An antibody against this site on the DUF5655 domain-containing protein from Bacteroidota faces a mixed chemical problem. Nonpolar side chains on the target's helices lie beside charged groups and exposed backbone, so covering the greasy surface risks stripping water from polar atoms that then need new partners.

Target sequence: MVTKVEKHFKNKSENVRKIFDKLLEKVMGIGPVNVYAVKSAIFLKTSSSFLEIKVRKKFVEINFCLGREVNEFPVSKFQRLSKNRVAHTIHIDHPDEIDKQMITWLKEAYLLIN

Starting antibody Fv: VH: DVQLQESGPSLVKPSQTLSLTCSVTGDSVTNGFRSWIRKFPGNRLEYMGYVDHKGKTSYNPSLKSRISITRDTSKNQYYLDLNSVTTEDTATYYCANYLTEYWGQGTLVTVSA VL: DIVLTQSPATLSVTPGNSVSLSCRASQSVFKVLHWYQQKSHESPRLLIKYASKRASGIPSRFSGSGSGTDFTLSINSVETEDFGMYFCQQLLGRHGTFGGGTKLEIK

A model of the two together, with the target as the first chain:
Amino acid sequence: MVTKVEKHFKNKSENVRKIFDKLLEKVMGIGPVNVYAVKSAIFLKTSSSFLEIKVRKKFVEINFCLGREVNEFPVSKFQRLSKNRVAHTIHIDHPDEIDKQMITWLKEAYLLIN
Amino acid sequence: DVQLQESGPSLVKPSQTLSLTCSVTGDSVTNGFRSWIRKFPGNRLEYMGYVDHKGKTSYNPSLKSRISITRDTSKNQYYLDLNSVTTEDTATYYCANYLTEYWGQGTLVTVSA
Amino acid sequence: DIVLTQSPATLSVTPGNSVSLSCRASQSVFKVLHWYQQKSHESPRLLIKYASKRASGIPSRFSGSGSGTDFTLSINSVETEDFGMYFCQQLLGRHGTFGGGTKLEIK
């Protein structure tokens, strides 16, 4: 069920808003996206969702698919969903953790479905 | 430095196809998304559409089947075709990158009998 | 579609004074809002990106603020070269939309 994005930030630190804003900015640099939210998460979407964003009290968890397994910091876990889809999880504690490597992975995830 | 330059006719008759070229220098036409924007008399701006890095397009619904954006990677150019024009299509046409950070100088196209 | 409403439509100011221009979105665009200046016979010039970040080469007298639906472009100590049209733009979705513009003119 679609809900308002703002509900995800209620009673959360200002830091998580900054992380979200920077994620959206960096993804906009890759290509067009829209934002929608359900109760459990915020999604960045083109024709389909490529980035799931879960806002916690002081950090942000992101999940995205790559066509390959990445087992290196800061990926905290990955799970193969199909032959060509591997889900990856990263926890972001500060906006500055959104670096060139992370942006490269987000671009791969974006291009996997676009 | 990246530069964008529009070219094409300045006068088009109603019912014809408006065709414009954007020449890109300092960057590859396939590097990112390439857009067309127009400004009507009276200062209203309209985002017309884009072609992405794979050659796929997205168009403003108001232009639907009338618009076509294509590219030629060997010439480092991309193109606007707007079919079945009317006097309401009179505008200054700009090419720009997707995020509209770089704009061409613009070309005025008048649609008149 | 996201509608951007700019106000006022025209703003008359004596050089040296400060002004604020408003852009209101029909739904949240977060911080994905850009401001442009367009002088007569010129292309639009990017001033502010992502609500508050000055573009390269833009003087510090230009600043932007806001998020969600309400955005402001501020010009401190307006100079004669600042007169012209100002547009806001949002870029969410498959194509962006522009506001109707504010004309900044000499008083």

All structures and outcomes here come from a model that predicts and scores the interface, and none has been checked by experiment. Antibody residues carry H: or L: for the heavy or light chain and are numbered sequentially along each chain, not by an antibody scheme. Residues without a prefix belong to the target. Each mutant is compared with its parent, the best design so far.

At the start, the light chain covers the helix bearing Phe20, Asp21, Leu24, Glu25 and Met28, and forms a backbone hydrogen bond with Val33. The heavy chain gathers aromatic rings around the loop at Gly31 and Pro32 and reaches Leu111 and Asn114 at the target's C-terminal end.

The first mutant is H:L99Q + L:Y50N + L:L92H. H:Leu99 grazes Met28 and Gly29, L:Tyr50 rests against Glu25 and Met28, and L:Leu92 skims Leu24, Met28 and the stretch from Val33 to Val35. The mutant scores far below the parent. No reliable pose emerges. Placing polar side chains around Met28 may be costly, but the blame cannot be divided among them.

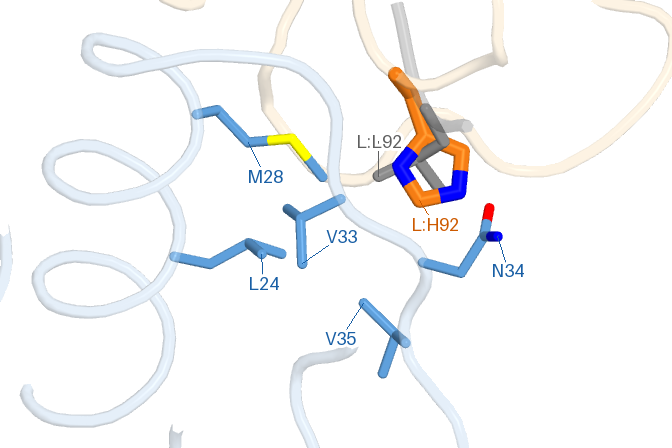
L:L92H is shown with the old side chain in gray, the new one in orange, and target residues Leu24, Met28, Val33, Asn34 and Val35 in blue. In every panel, a dashed line is a polar contact in that particular model; the discussion ignores those that don't recur across predictions.

H:K56R changes a CDR-H2 lysine that has no consistent contact with the target. It ranks about level with the parent, which is retained. The arginine reaches Asn114, but touching this terminal residue apparently adds little.

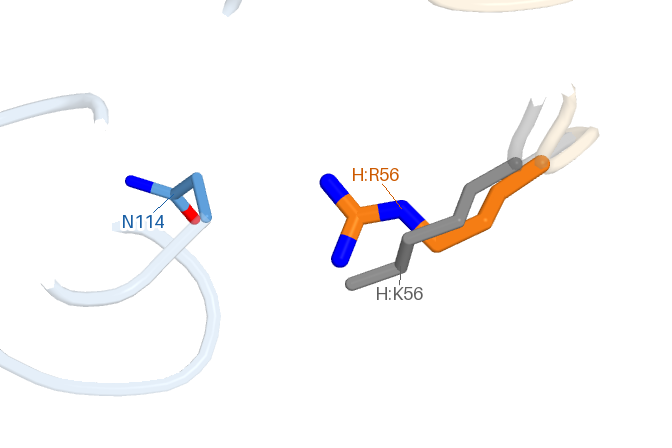
H:K56R is shown beside target Asn114.

L:V32L lengthens a CDR-L1 side chain that lies against Leu24 and Met28. The calculation favors it, and it becomes the parent. Leucine touches the same residues as valine, so the gain probably comes from filling the space between these nonpolar partners more snugly.

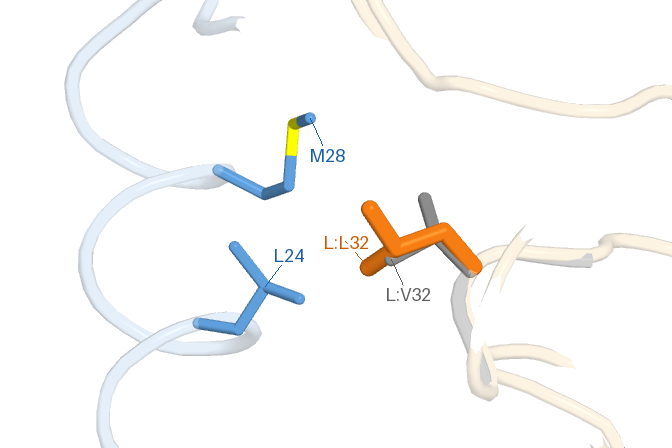
L:V32L is shown with target Leu24 and Met28.

L:L91V shortens a CDR-L3 residue that only brushes Met28. This mutant ranks lower than the parent. Valine still brushes Met28, but L:Tyr50 loses its packing there, suggesting that L:Leu91 helps position the residues around the methionine.

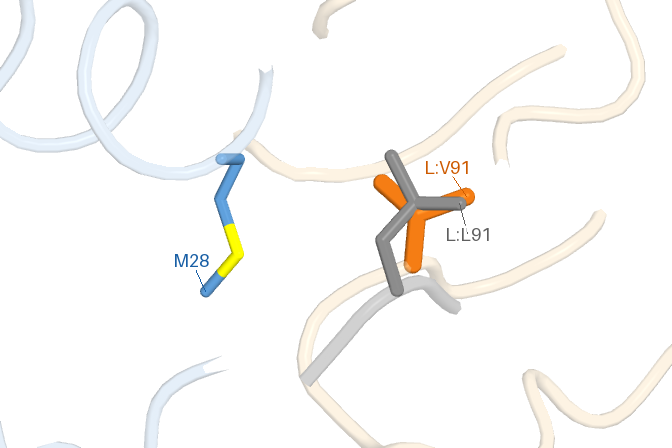
L:L91V is shown near target Met28.

L:F30Y adds a hydroxyl to the CDR-L1 ring nestled among Val5, Phe20, Leu24 and Val35. The score is essentially unchanged, and the parent stays. Tyrosine keeps the same partners, so the ring seems to do the work while the hydroxyl is merely tolerated.

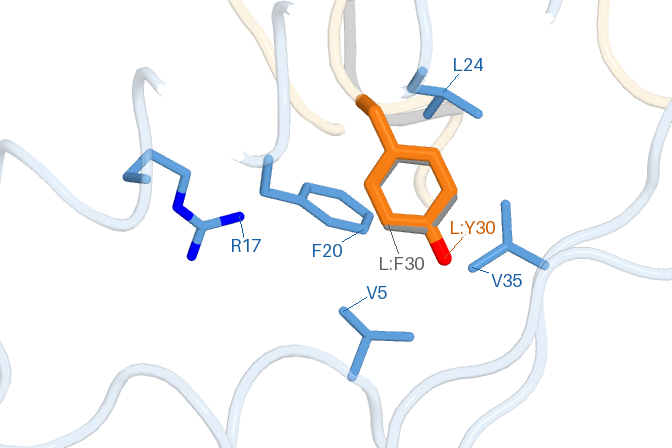
L:F30Y is shown among target Val5, Arg17, Phe20, Leu24 and Val35.

H:H53Y replaces a CDR-H2 histidine that, in this parent, makes only glancing contact with Leu111. The mutant ranks about the same and is not kept. Tyrosine hydrogen-bonds to the Ile30 backbone and lies against Ile30, Lys107 and Leu111, while H:Tyr98 gains contact with Met28. These added contacts leave the flat result unexplained.

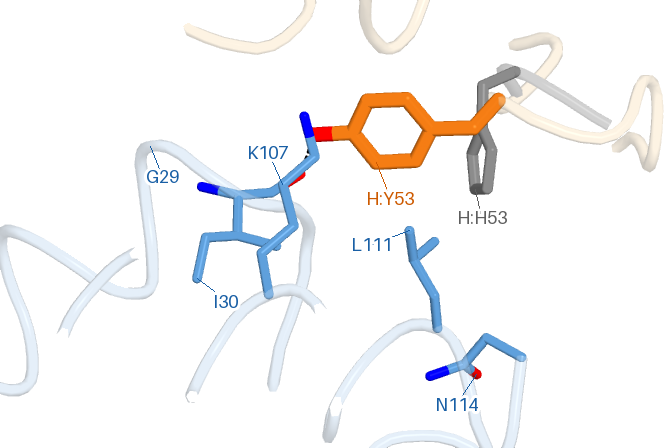
H:H53Y is shown with target Gly29, Ile30, Lys107, Leu111 and Asn114.

L:L32Y puts an aromatic ring in place of the leucine touching Leu24 and Met28. It is strongly disfavored by the calculation. The model cannot place the antibody with confidence. Taken with valine and leucine, this suggests a space of limited size, which valine underfills and tyrosine overfills.

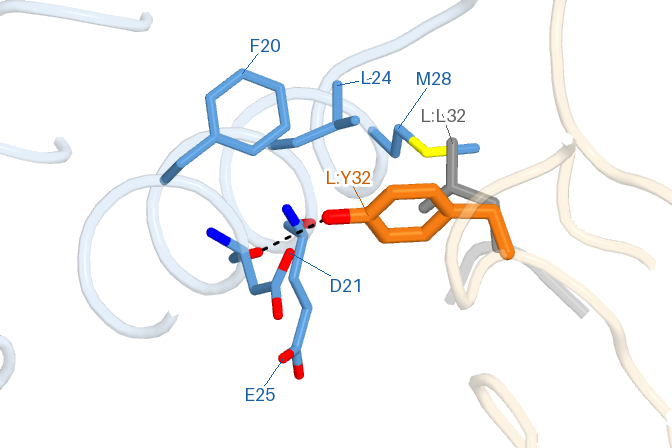
L:L32Y is shown with target Phe20, Asp21, Leu24, Glu25 and Met28.

H:F33V + H:Y98A + L:Y50D exchanges three aromatic residues. H:Phe33 in CDR-H1 and H:Tyr98 in CDR-H3 cover Gly31 and Pro32, and L:Tyr50 in CDR-L2 covers Glu25 and Met28. The combination ranks far worse than the parent and yields no dependable structure of the complex. Flat rings generally fit well against glycine and proline, and an aspartate might repel Glu25, though neither effect is isolated here.

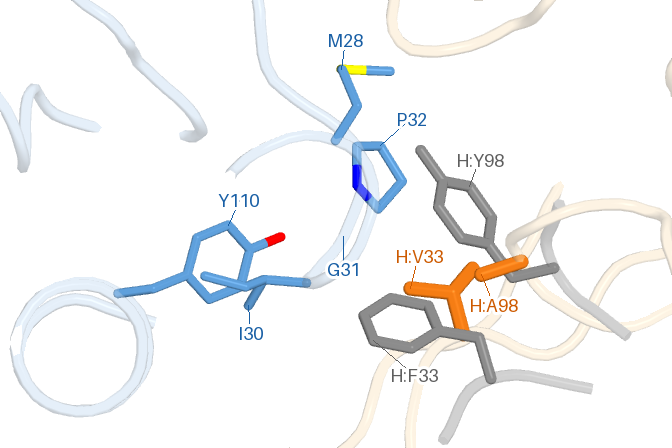
H:F33V + H:Y98A is shown with target Met28, Ile30, Gly31, Pro32 and Tyr110.

H:Y98F + H:L99P + L:K53E alters CDR-H3 and CDR-L2. In the parent, H:Tyr98 covers Gly31 and Pro32, H:Leu99 grazes Met28 and Gly29, and L:Lys53 forms a salt bridge with Glu25. The mutant scores above the parent, and all three substitutions are carried forward. H:Phe98 meets Met28 as well as the loop, H:Pro99 lightly touches Met28, and L:Glu53 sits near the like charge of Glu25. Better ring packing or a stiffer CDR-H3 may contribute, but no single substitution can claim the gain.

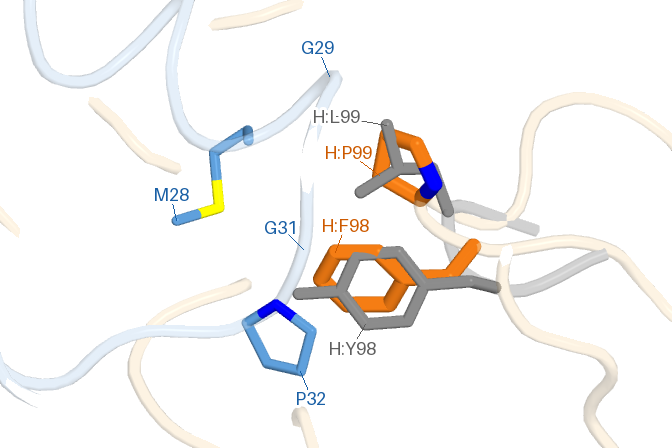
H:Y98F + H:L99P is shown with target Met28, Gly29, Gly31 and Pro32.

H:F98L swaps the ring that spans Met28, Gly31 and Pro32 for a branched aliphatic side chain. The result is inferior by the score. Leucine retains only a faint contact with Pro32, so hydrophobicity alone seems insufficient without the reach and flat face of a ring.

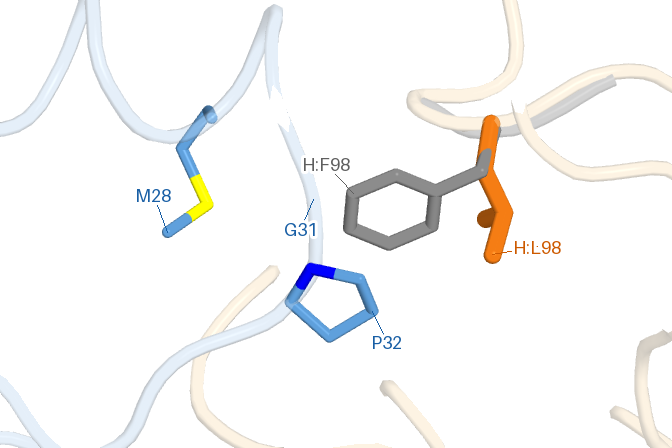
H:F98L is shown with target Met28, Gly31 and Pro32.

L:E53R reverses the charge of the glutamate lying near Glu25. It ranks lower than the parent. Arginine makes a salt bridge with Glu25 and L:Leu91 gains packing on Met28, but H:Phe98 loses its contact with Gly31. The contacts do not clearly account for the result, although a surface salt bridge often repays little more than the cost of desolvating its charges.

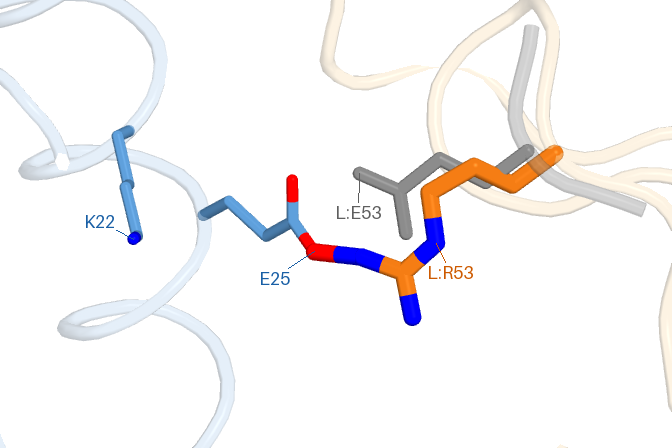
L:E53R is shown with target Lys22 and Glu25.

H:K54W + L:Y50I + L:R94V involves three different loops. H:Lys54 lies along Asn114 and hydrogen-bonds to its backbone, L:Tyr50 covers Glu25 and Met28, and L:Arg94 just reaches Pro32. This mutant scores far below the parent. Tryptophan rests on Leu111 and Asn114 without the hydrogen bond, isoleucine keeps the tyrosine's partners, and valine settles against Pro32. The lost bond or the lost ring at L:50 may outweigh the added nonpolar contact.

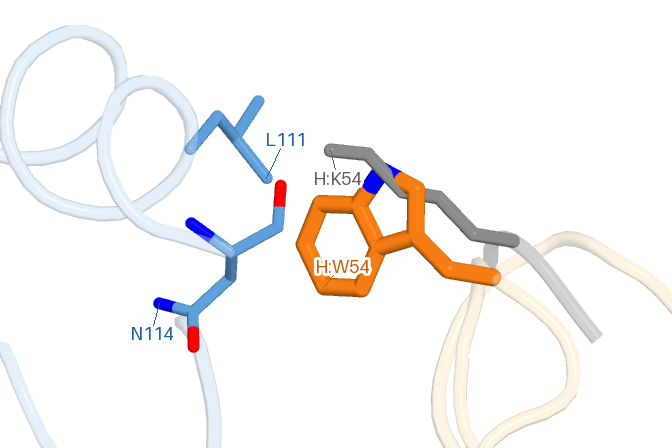
H:K54W is shown with target Leu111 and Asn114.

L:F30R places arginine where phenylalanine meets Val5, Phe20, Leu24 and Val35. It ranks far worse, and the prediction settles on no trustworthy arrangement. Since tyrosine is tolerated here, the likely trouble is trading an aromatic ring for a charge within a nonpolar patch.

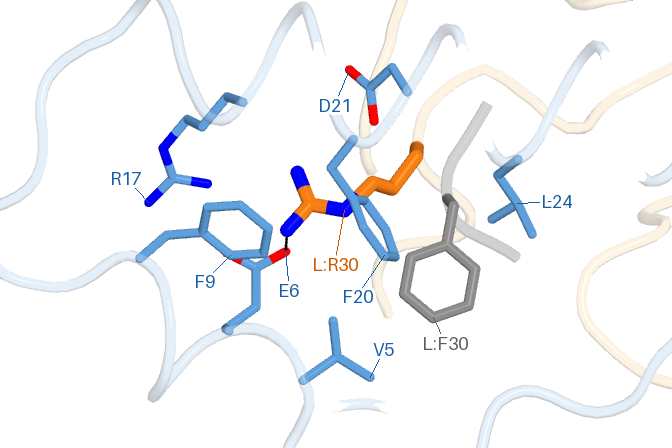
L:F30R is shown with target residues including Val5, Phe9, Arg17, Phe20 and Leu24.

H:P99L + L:Y50A + L:G93I changes the proline that brushes Met28, the tyrosine over Glu25 and Met28, and the CDR-L3 glycine whose backbone bonds to that of Val33. The calculation strongly disfavors it. The pose is too uncertain to read contacts from. Earlier parents accommodate H:Leu99, so suspicion falls more on removing the ring or crowding the glycine's position.

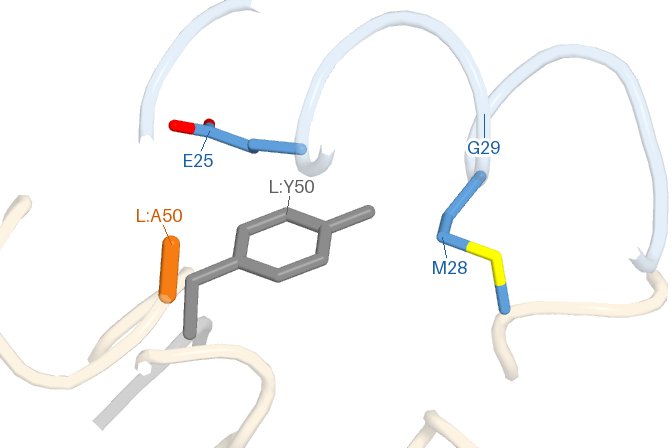
L:Y50A is shown with target Glu25, Met28 and Gly29.

H:H53Y is now made in the current parent, where the histidine rests against Leu111. The mutant ranks higher and becomes the parent. Tyrosine again bonds to the Ile30 backbone and contacts Ile30, Lys107 and Leu111, and this time H:Asn31 gains a hydrogen bond to Lys107. The same substitution is neutral before H:Y98F + H:L99P + L:K53E, so its value appears to depend on the background, perhaps through how the heavy chain sits.

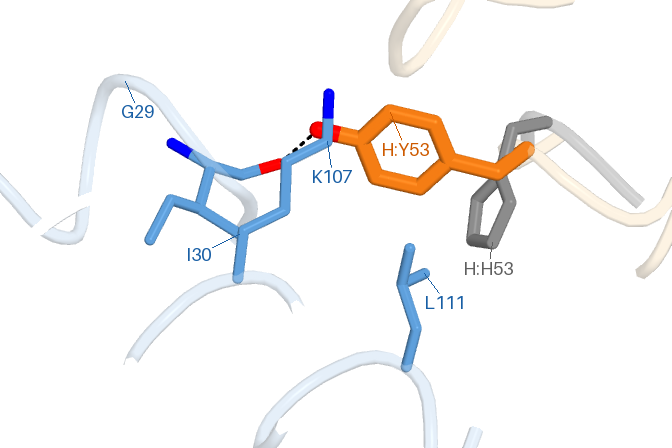
H:H53Y is shown with target Gly29, Ile30, Lys107 and Leu111.

In H:Y53F + L:Y50T + L:R94F, the outgoing residues are that tyrosine at Ile30, Lys107 and Leu111, the tyrosine over Glu25 and Met28, and an arginine skimming Pro32, Thr46 and Ser47. The mutant is inferior to the parent by the score. H:Phe53 keeps only Leu111, and the hydrogen bonds to Ile30 and from H:Asn31 to Lys107 disappear. L:Thr50 keeps only Glu25. New packing, by L:Phe94 on Pro32 and Thr46 and by L:Leu91 on Met28, apparently does not compensate. The hydroxyl of H:Tyr53 may anchor its ring, but it is not tested alone.

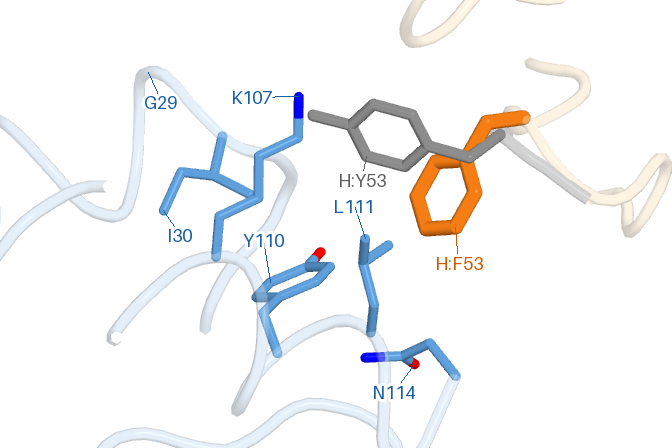
H:Y53F is shown with target residues including Ile30, Lys107, Tyr110 and Leu111.

L:E53W replaces the glutamate near Glu25 with a large neutral ring. It scores below the parent, even though tryptophan hydrogen-bonds to Glu25. As with arginine, a seemingly better partner for Glu25 loses to glutamate, and the contacts do not say why.

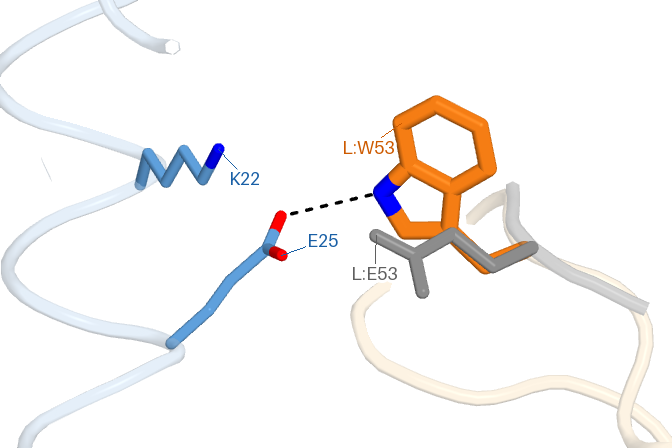
L:E53W is shown with target Lys22 and Glu25.

H:P99M + L:L92G + L:G93W alters both CDR3 loops. H:Pro99 presses on Met28 in this parent, L:Leu92 skims Val33, Asn34 and Val35, and L:Gly93 makes the backbone bond to Val33. The mutant ranks far lower. Methionine still meets Met28, L:Gly92 only grazes Val33, and L:Trp93 lies on Asn34 without the backbone bond, while L:Phe30 loses Phe20. Moving the glycine and adding bulk probably reshapes CDR-L3 and disturbs neighboring CDR-L1.

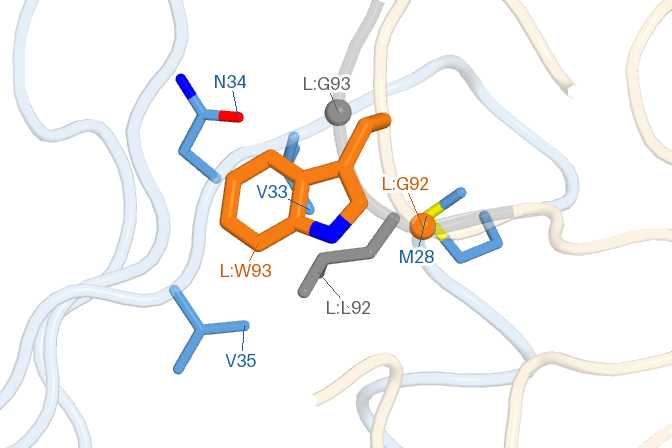
L:L92G + L:G93W is shown with target Met28, Val33, Asn34 and Val35.

The best design overall carries H:H53Y + H:Y98F + H:L99P + L:V32L + L:K53E. It ranks far better than the starting antibody, and its interface is predicted with confidence.

Final sequence: VH: DVQLQESGPSLVKPSQTLSLTCSVTGDSVTNGFRSWIRKFPGNRLEYMGYVDYKGKTSYNPSLKSRISITRDTSKNQYYLDLNSVTTEDTATYYCANFPTEYWGQGTLVTVSA VL: DIVLTQSPATLSVTPGNSVSLSCRASQSVFKLLHWYQQKSHESPRLLIKYASERASGIPSRFSGSGSGTDFTLSINSVETEDFGMYFCQQLLGRHGTFGGGTKLEIK

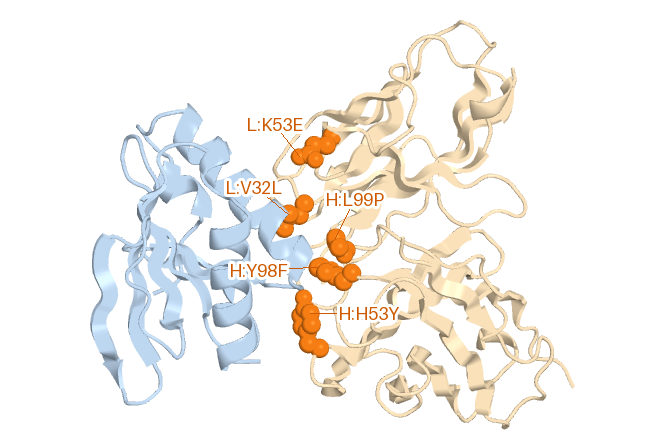
The whole final complex is shown with the target in pale blue, the antibody in pale orange, and side chains that differ from the start as orange spheres.

The predictions favor a binder that covers this target's nonpolar surface with closely fitted side chains. On the light chain, that means phenylalanine or tyrosine at L:30 against Val5, Phe20, Leu24 and Val35, leucine at L:32 against Leu24 and Met28, and leucine rather than valine at L:91. L:Tyr50 is worth keeping over Glu25 and Met28, since every mutant lacking it ranks lower, though each has other substitutions too. On the heavy chain, the favored design surrounds Gly31 and Pro32 with rings at H:33, H:50 and H:98, with the most direct evidence for H:Phe98, and sets H:Pro99 against Met28.

The polar contacts in the favored design are largely to the target's backbone: L:Gly93 to Val33, H:Lys54 to Leu111 and Asn114, and H:Tyr53 to Ile30, the last accompanied by H:Asn31 bonding to Lys107. Pairing with Glu25 appears unnecessary, as glutamate at L:53 outranks both arginine and tryptophan. The predictions argue against arginine at L:30, a bulky ring at L:32 and an aliphatic replacement such as leucine at H:98. Less directly, they also argue against large side chains at L:93 or H:54 that trade a hydrogen bond to the backbone for extra packing.